# Antibody substitutions against a Rieske domain-containing protein

The target is a Rieske domain-containing protein from Cytophagales.

Target sequence: MTRQNFLKTCGATCLGAISLSTLLSSCKSVYYAQMPLLKGNTIEVSRKEFEIVSKKGDVTLRPFVLVEVKGQSFPIYLYRRSDTDYSAVLMKCSHQGNELNAHDGHLTCPAHGSEYDATGKVLEGPAEKSLTAYRVTADPQTIIIHIA

Starting antibody Fv, numbered sequentially along each chain: VH: QVQLQQSDAELVKPGASVKISCKASGYTSSSNTLHWVKQKPEQGLEWIGYINPDNEFLKYNEKFKGKATLTADKSSSTAYMQLNSLTSEDSAVYFCKMLGRSYWGQGTTLTVSS VL: DIVMTQSQKFMSTSLGNRVSVTCKASQNVSIFFAWFQQKPGQSPKTLIYSAKNRASGVPDRFTGSGSGTDFTLTINNVQSEDLAEYFCQQRFKLPFTFGGGTKLEIK

Predicted starting complex, target first:
């Protein structure tokens, strides 16, 4: 049974002796796309999934979002390089298949310490192969991940 | 095994630019991502950034944005770091390295002197 | 940025002794942590990656231990060629950051 990945990556490492403000400042949640749309061999993600709107109405962009759809065993790491240039990689470690942890431009495998860049290339072993990567096409409103 | 050969030491005047090279040889099939590190005796080691010449992906330490520009030529297996608007604070030894485990270049000493 | 602290700038020892170099991270970095050795006049050399794995060609008298925030490099049976400065680095998230270094002197 899968609990929210948020609780596994953040809540399990936070102890009751730590103050709430310390706990909040040490936990950084990753964002999962709220409305990914699986259409056969593509996943559509709205560019709005990357937007953070401030109280003043200013818009900033997340560097990446995670994408989950039915039928996928691992999340997809969708990284924004520009308005028209994205990378999409499967968050399955190429060493022994563990689920990766996502950071801004950096993916880490907690099992044996493999590291990858946002395009899935190895930065540190023991992994020797790149992550599974998907072709991405994008326009100003929509990002399409081609999973086949 | 991979070997990294960096360009020779540089003596330059304040305000100038310099371009340091790092050529990889003995490469096999894994990633060519190259990291750059600055070393000053009193300040230790600082990571500048990395570049992957195969797909042009790069990341900078925010501290070095605007100071350093990383480029690469995958056909020659050579990475470059340009340092701009040089001051005495840029005097250091600069290293390239590939994969975090084993492969460091010999270092390039940069001296910025009026 | 994650701050890496090596509280001892200098350490002295004798041949054959056991020494421990420590490094503390300001945040949990899990196992994404490395040790480097730099001998006088030379480039740094990777000793330990992923907290405890020896790099190729590193003698087994060098061992890394720890995870999270507290890391130790242990050198057993210290040899004369171990005269060097030792740096830690976290690789958990960008920017990668180094400790200030620990110089090992041999009496």
């Amino acid at each position: 049974m899968t609990r929210q990945n948020f609780l596994k990556t953040c809540g399990a490492t936070c102890l009751g002796a730590i103050s709430l403000s310390t706990l909040l400042s040490s936990c950084k949640s990753v964002y999962y796309a709220q409305m990914p749309l699986l259409k056969g061999n593509t996943i559509e993600v709205s560019r709005k999934e990357f937007e953070i709107v401030s109280k003043k109405g200013d818009v900033t962009l997340r560097p990446f979002v995670l994408v989950e759809v039915k039928g996928q065993s691992f999340p997809i790491y969708l990284y924004r390089r520009s308005d028209t240039d994205y990378s999409a990689v499967l968050m399955k470690c190429s060493h022994q298949g563990n689920e990766l942890n996502a950071h801004d431009g950096h993916l880490t495998c907690p099992a044996h310490g493999s590291e990858y860049d946002a395009t899935g290339k190895v930065l540190e072993g023991p992994a020797e192969k790149s992550l599974t990567a998907y072709r991405v096409t994008a326009d100003p409103q929509t990002i399409i991940i081609h999973i086949a | 095994q991979v070997q990294l050969q960096q360009s020779d030491a540089e003596l330059v005047k304040p305000g100038a630019s310099v371009k340091i090279s790092c050529k990889a040889s003995g490469y096999t099939s894994s990633s060519n991502t190259l990291h750059w590190v600055k070393q000053k005796p009193e300040q230790g080691l600082e990571w500048i950034g990395y570049i992957n010449p195969d797909n042009e992906f790069l990341k900078y330490n925010e501290k070095f944005k605007g100071k350093a520009t990383l480029t690469a030529d995958k056909s020659s297996s050579t990475a470059y770091m340009q340092l701009n608007s040089l001051t005495s604070e840029d005097s250091a030894v600069y290293f390239c390295k590939m994969l975090g485990r084993s492969y460091w270049g010999q270092g390039t000493t940069l001296t910025v002197s009026s | 940025d994650i701050v890496m602290t090596q509280s001892q700038k200098f350490m002295s020892t004798s041949l054959g002794n056991r020494v421990s170099v420590t490094c503390k991270a300001s945040q949990n970095v899990s196992i994404f942590f490395a040790w480097f050795q730099q001998k006088p006049g030379q480039s740094p050399k990777t000793l330990i990656y992923s907290a405890k794995n020896r790099a190729s060609g590193v003698p087994d008298r060098f061992t890394g231990s720890g995870s999270g925030t507290d890391f130790t490099l242990t050198i057993n049976n210290v040899q004369s060629e171990d005269l060097a400065e030792y740096f830690c680095q976290q690789r958990f998230k960008l920017p990668f950051t180094f400790g200030g270094g620990t110089k090992l002197e041999i009496k």

All structures here are computed models, and the binding outcomes drawn from them are predictions rather than measurements.

## Heavy-chain Y50F

Heavy-chain Y50F, in CDR-H2, is predicted to destabilize the complex. Phenylalanine still rests against target D117 and L123 but lacks the hydroxyl that hydrogen-bonds to the target G105 backbone. That loss may contribute, although light-chain S50 also loses its bond to the target H112 backbone. The starting sequence remains the working design.

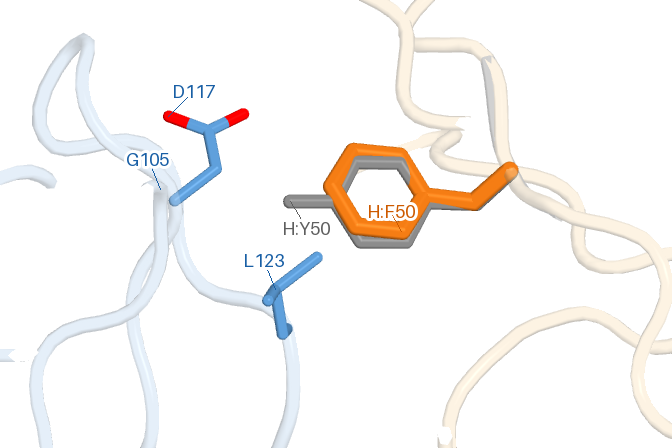
Heavy-chain Y50F beside target G105, D117 and L123, with the old side chain gray, the new one orange and target residues blue. Here and below, any dashes link polar atoms that lie close in one sampled model; the discussion ignores those that don't recur across predictions.

## Heavy-chain N55Y + light-chain N53D

Predicted affinity decreases with heavy-chain N55Y + light-chain N53D. The small amide of N55 hydrogen-bonds to target T119, whereas the bulkier tyrosine finds no lasting partner. Light-chain N53 only grazes target H112, and aspartate makes no persistent contact. The missing T119 bond is a plausible cause, but the substitutions are not separated. Both are discarded.

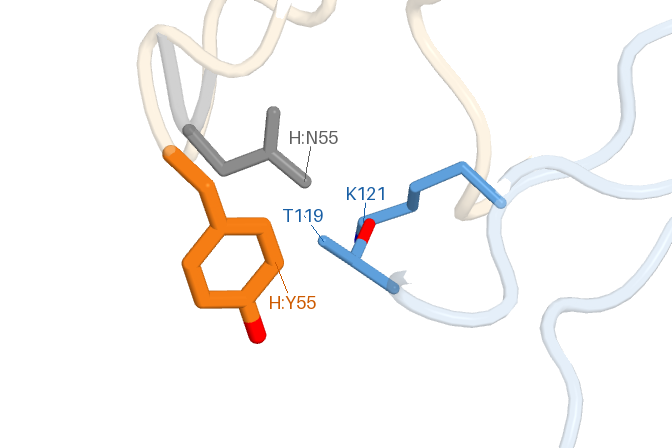
Heavy-chain N55Y with target T119 and K121.

## Light-chain F92Y

Light-chain F92Y, in CDR-L3, is predicted to be tolerated, with essentially no change in affinity. Either ring lies against target H103, and the added hydroxyl gains no hydrogen bond. Light-chain K93 and L94 pick up contacts with target H103 and G105, respectively, while light-chain S50 loses its bond. The working design is unchanged.

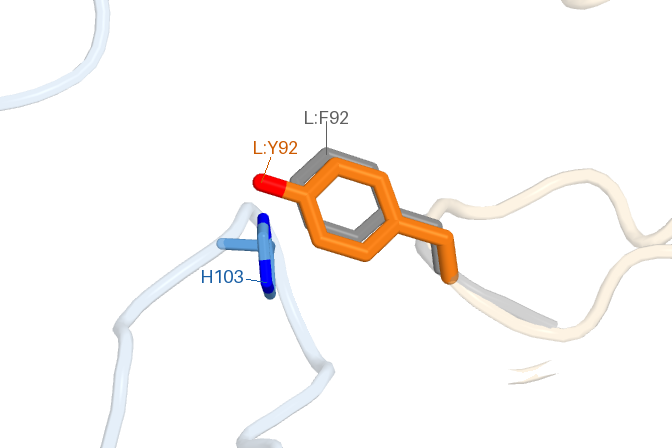
Light-chain F92Y with target H103.

## Heavy-chain L34I + light-chain F92Y

The calculation favors heavy-chain L34I + light-chain F92Y, and this variant becomes the working design. Y92 keeps the ring contact with target H103, while neither leucine nor isoleucine at heavy-chain 34 engages the target. Since F92Y alone is neutral, I34 presumably matters, alone or together with Y92, perhaps by adjusting CDR-H1.

The contacts do not explain the gain. Heavy-chain Y50 and light-chain S50 both lose their bonds to the target backbone, so neither bond appears indispensable.

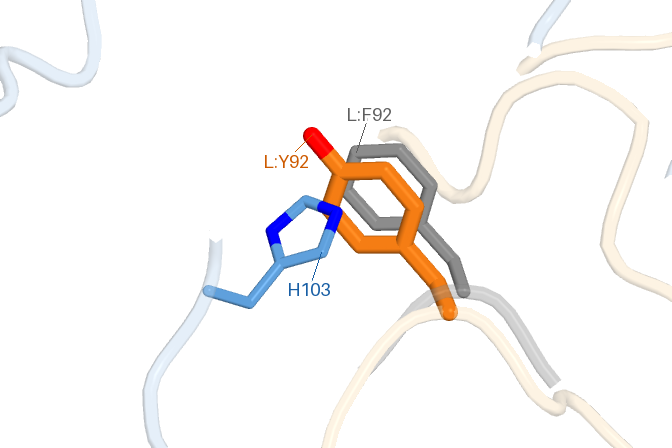
Light-chain F92Y with target H103.

## Heavy-chain R101K + light-chain F32Y

Heavy-chain R101K + light-chain F32Y is predicted to be severely damaging and is rejected. In CDR-L1, F32 covers target T108, C109, P110, G113 and E115. Tyrosine adds a hydrogen bond to the C109 backbone but gives up P110 and E115, suggesting that the hydroxyl shifts a well-seated ring. In CDR-H3, lysine loses the arginine's marginal contact with target E124, G125 and P126. Either substitution could be responsible.

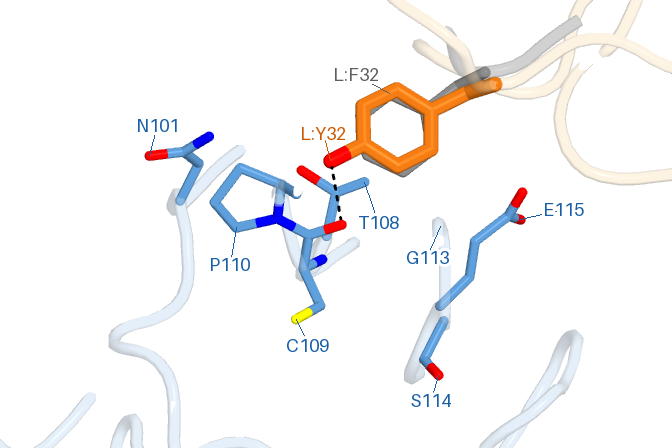
Light-chain F32Y with target T108, C109, P110, G113 and E115.

## Heavy-chain K59R

Heavy-chain K59R is expected to enhance affinity and is carried forward. In the working design, this CDR-H2 lysine only hydrogen-bonds to target Y79. Arginine keeps that bond and adds both a salt bridge to target D104 and a hydrogen bond to its backbone. The longer reach and multiple donors of the guanidinium group probably let it engage these partners at once.

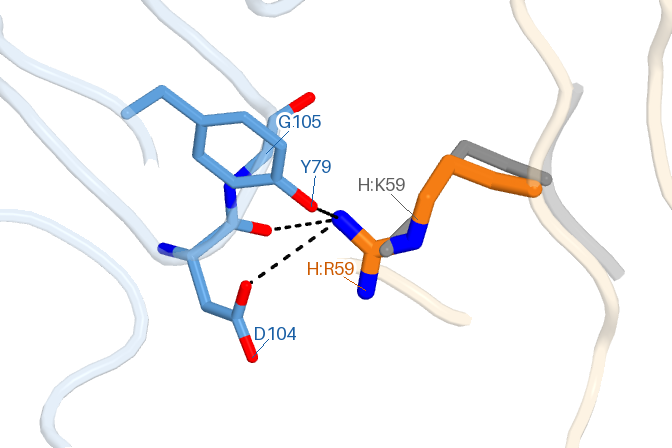
Heavy-chain K59R with target Y79, D104 and G105.

## Heavy-chain F57W + R101K + light-chain S50R + F96M

Predicted affinity decreases sharply for heavy-chain F57W + R101K + light-chain S50R + F96M, and none is retained. W57 covers the same patch as phenylalanine: target Y79, R81, D117, A118 and T119. Light-chain R50 reaches farther than serine, bonding to the backbone of target H112 and G125.

However, K101 lacks the salt bridge that R101 now makes with target E124, and M96 loses the aromatic contact with target H106. These losses may outweigh the new bonds. R101K recurs in a strongly disfavored variant, which casts suspicion on it without isolating it.

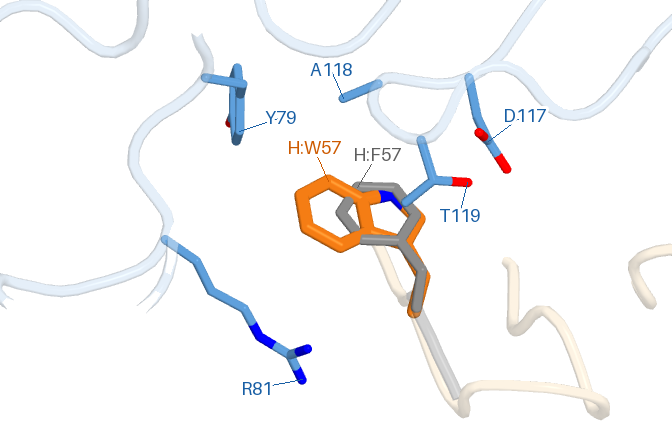
Heavy-chain F57W with target Y79, R81, D117, A118 and T119.

## Heavy-chain S31R + light-chain I31V + S50H + R91K

Heavy-chain S31R + light-chain I31V + S50H + R91K is disfavored by the calculation and set aside. Heavy-chain R31 trades serine's bond to the target V122 backbone for one to A127, and light-chain H50 gains bonds to the backbone of target G113 and G125. The shorter V31 loses contact with target G113, while K91 moves the salt bridge from target E115 to E124. The added hydrogen bonds seem not to compensate for disturbing the original contacts.

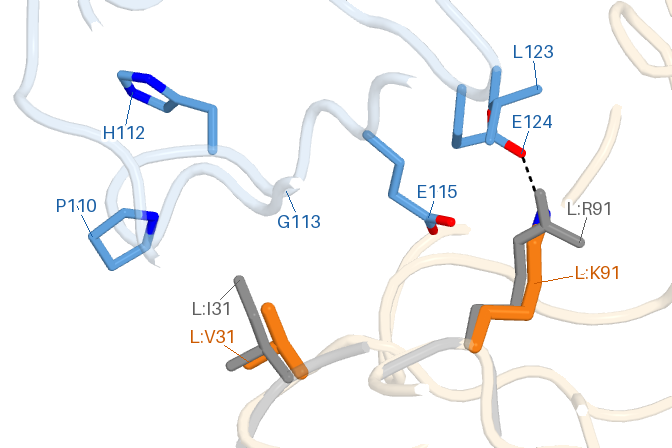
Light-chain R91K + I31V with target H112, G113, E115 and E124.

## Light-chain L94Y

Light-chain L94Y is predicted to destabilize the complex greatly, so leucine stays. L94 sits against target G105. Tyrosine also bonds to that residue's backbone and touches target H106, but its CDR-L3 neighbors rearrange. The main-chain bond to target H106 passes from R91 to Y92, and K93 leaves target H103. The larger ring may push the loop out of its preferred position.

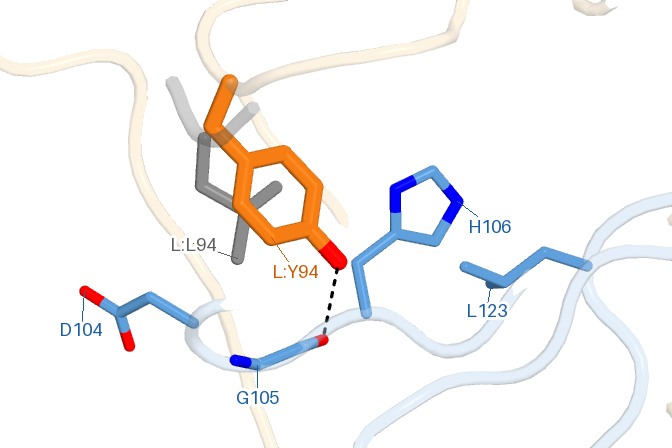
Light-chain L94Y with target D104, G105, H106 and L123.

## Heavy-chain E56G + L99G + G100K + light-chain K93E

Heavy-chain E56G + L99G + G100K + light-chain K93E is predicted to be advantageous, and all four enter the working design. In CDR-H3, G100 only skims target L123 and E124. Lysine extends along E124, bonds to the target A127 backbone and forms a salt bridge with target E128. Light-chain E93 exchanges contact with target H103 for a salt bridge to target K28.

The new glycines lie at the margins, G56 near target R81 and G99 near target L123, and may give the loops flexibility. Charge complementarity is a reasonable explanation, though no single substitution can be credited.

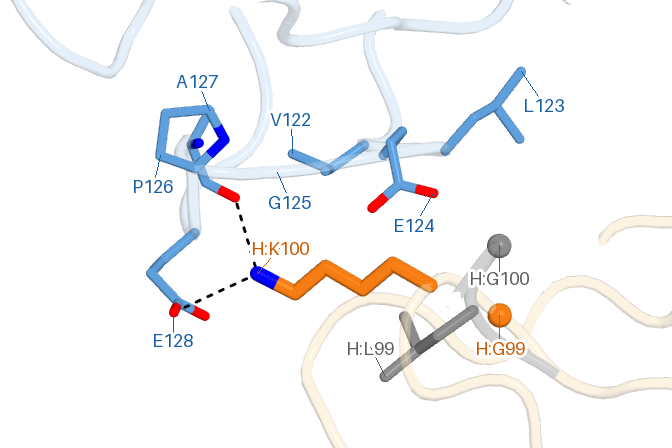
Heavy-chain G100K + L99G with target L123, E124, A127 and E128.

## Heavy-chain F57P + K100Y + light-chain Y92P + E93S

Heavy-chain F57P + K100Y + light-chain Y92P + E93S is expected to reduce affinity drastically and is dropped. The complex cannot be modeled reliably, so its contacts are unknown. The substitutions remove the rings that meet the target Y79 patch and H103, along with the charges paired with target E128 and K28. The prolines may also distort their loops.

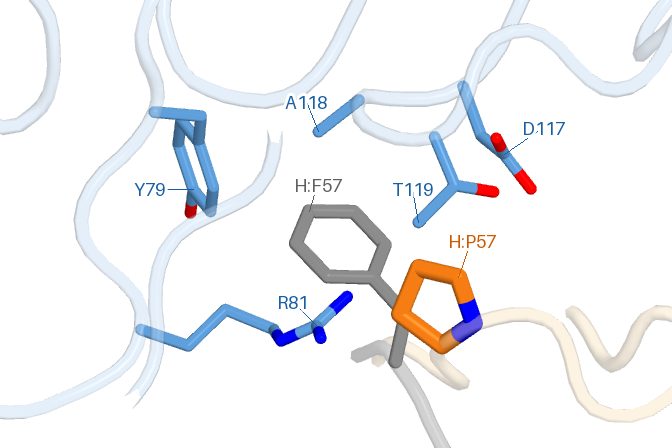
Heavy-chain F57P with target Y79, R81, D117, A118 and T119.

## Heavy-chain N55F + light-chain F32L

Predicted affinity decreases with heavy-chain N55F + light-chain F32L, and neither is kept. F55 leans against target K121 but, like tyrosine earlier, forfeits the T119 bond. L32 retains target T108, G113 and E115 but loses C109, consistent with leucine covering less surface than a flat ring. Heavy-chain K100 also loses its bond to target A127, leaving several possible causes.

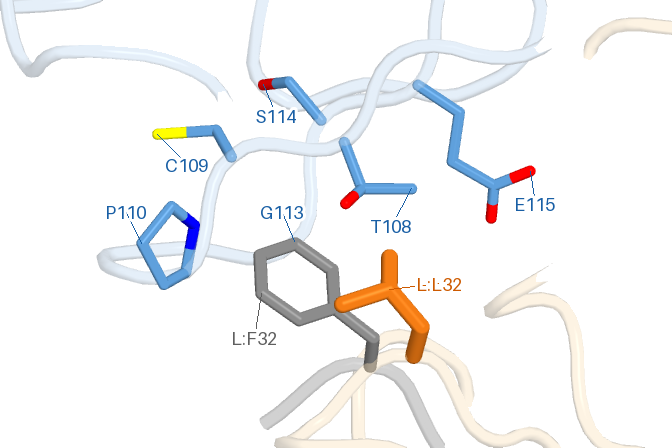
Light-chain F32L with target T108, C109, G113 and E115.

## Light-chain I31E + F32H + R91Y + Y92D

The calculation strongly disfavors light-chain I31E + F32H + R91Y + Y92D, which is rejected. No dependable binding geometry emerges. Charged or polar groups replace the side chains that rest against target H103, H112 and G113, and the salt bridge partner of target E115 disappears. Lost hydrophobic packing and added negative charge near an acidic surface may both contribute.

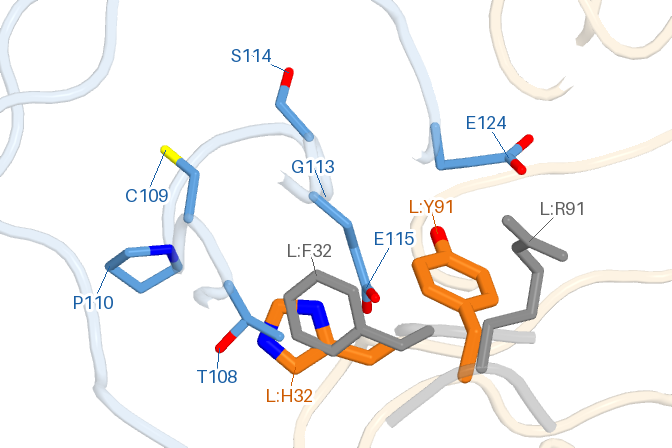
Light-chain F32H + R91Y with target T108, C109, G113 and E115.

## Heavy-chain G99W

Heavy-chain G99W is predicted to be damaging, so glycine remains. Despite its size, tryptophan only brushes target L123 and E124, little more than glycine does. The adjacent K100 loses its bond to the target A127 backbone, suggesting that the indole disturbs CDR-H3 without gaining useful packing.

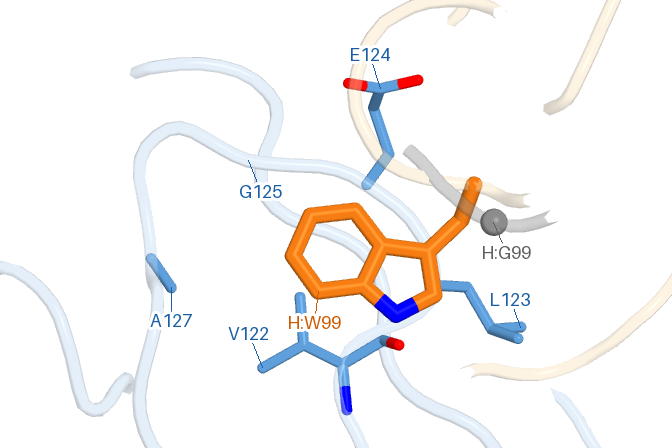
Heavy-chain G99W with target L123, E124 and A127.

## Light-chain F96I

Light-chain F96I is expected to reduce affinity and is not adopted. F96, in CDR-L3, lies against target H106, a contact that isoleucine fails to maintain, as did methionine. Heavy-chain K100 also loses its bond to target A127, and light-chain Y49 leaves target E124. The flat ring probably both meets the histidine and supports the surrounding loops.

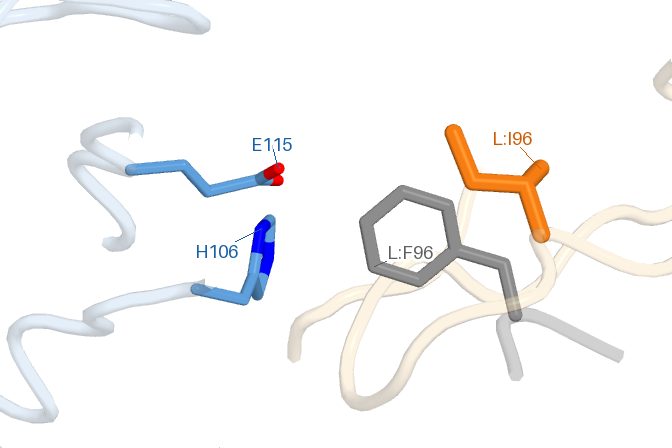
Light-chain F96I with target H106 and E115.

## Light-chain Y49H + Y92E + E93D + L94W

Light-chain Y49H + Y92E + E93D + L94W is predicted to destabilize the complex markedly and is discarded. Framework H49 adds a hydrogen bond to target E124, and W94 bonds to the target D104 backbone while reaching H106 and L123. However, E92 keeps only faint contact with target H103, and the shorter D93 loses target K28. Heavy-chain R59 loses its bond to target Y79, and heavy-chain S31 its bond to V122. As with L94Y, a large ring may displace its neighbors, although it is not isolated here.

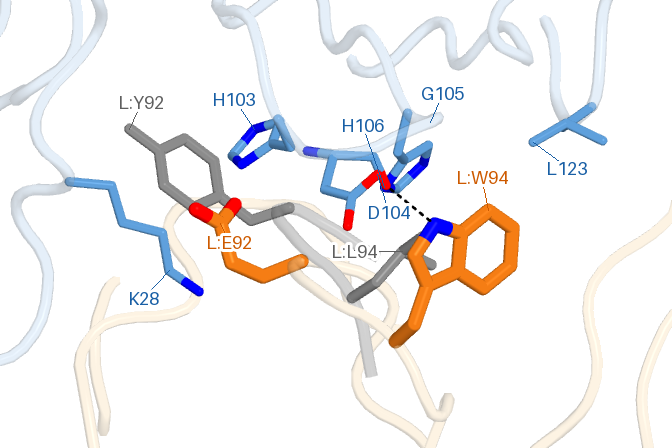
Light-chain L94W + Y92E with target H103, D104, H106 and L123.

## The final design and the target's preferences

The best design carries heavy-chain L34I + E56G + K59R + L99G + G100K and light-chain F92Y + K93E. Its predicted affinity is far higher than at the start, and its interface is modeled with confidence.

Final sequence: VH: QVQLQQSDAELVKPGASVKISCKASGYTSSSNTIHWVKQKPEQGLEWIGYINPDNGFLRYNEKFKGKATLTADKSSSTAYMQLNSLTSEDSAVYFCKMGKRSYWGQGTTLTVSS VL: DIVMTQSQKFMSTSLGNRVSVTCKASQNVSIFFAWFQQKPGQSPKTLIYSAKNRASGVPDRFTGSGSGTDFTLTINNVQSEDLAEYFCQQRYELPFTFGGGTKLEIK

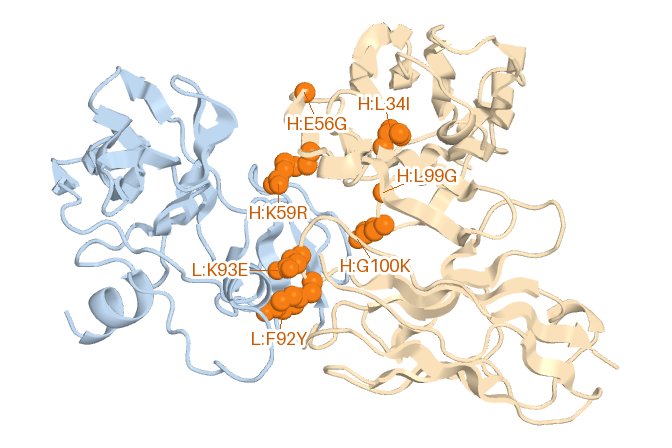
The final complex, with the target pale blue, the binder pale orange and side chains that differ from the start as orange spheres.

The predictions favor aromatic packing supported by complementary charges. On the light chain, they favor phenylalanine at 32 over the target T108 to E115 segment, phenylalanine at 96 against target H106, and phenylalanine or tyrosine at 92 against target H103. Heavy-chain F57 covers the target Y79 and D117 patch, and heavy-chain Y50 is preferred to phenylalanine beside target L123.

Among polar residues, the clearest preference is for arginine at heavy-chain 59, facing target Y79 and D104. The best design also pairs heavy-chain K100 with target E128, light-chain R91 with target E115, light-chain E93 with target K28 and heavy-chain N55 with target T119. Evidence for these comes only from combined substitutions.

The predictions disfavor tyrosine at light-chain 94, tryptophan at heavy-chain 99 and isoleucine at light-chain 96. More tentatively, they argue against aromatics at heavy-chain 55, lysine at heavy-chain 101, and acidic residues or proline at light-chain 92. An extra hydrogen bond appears to offer little when it comes at the cost of existing contacts.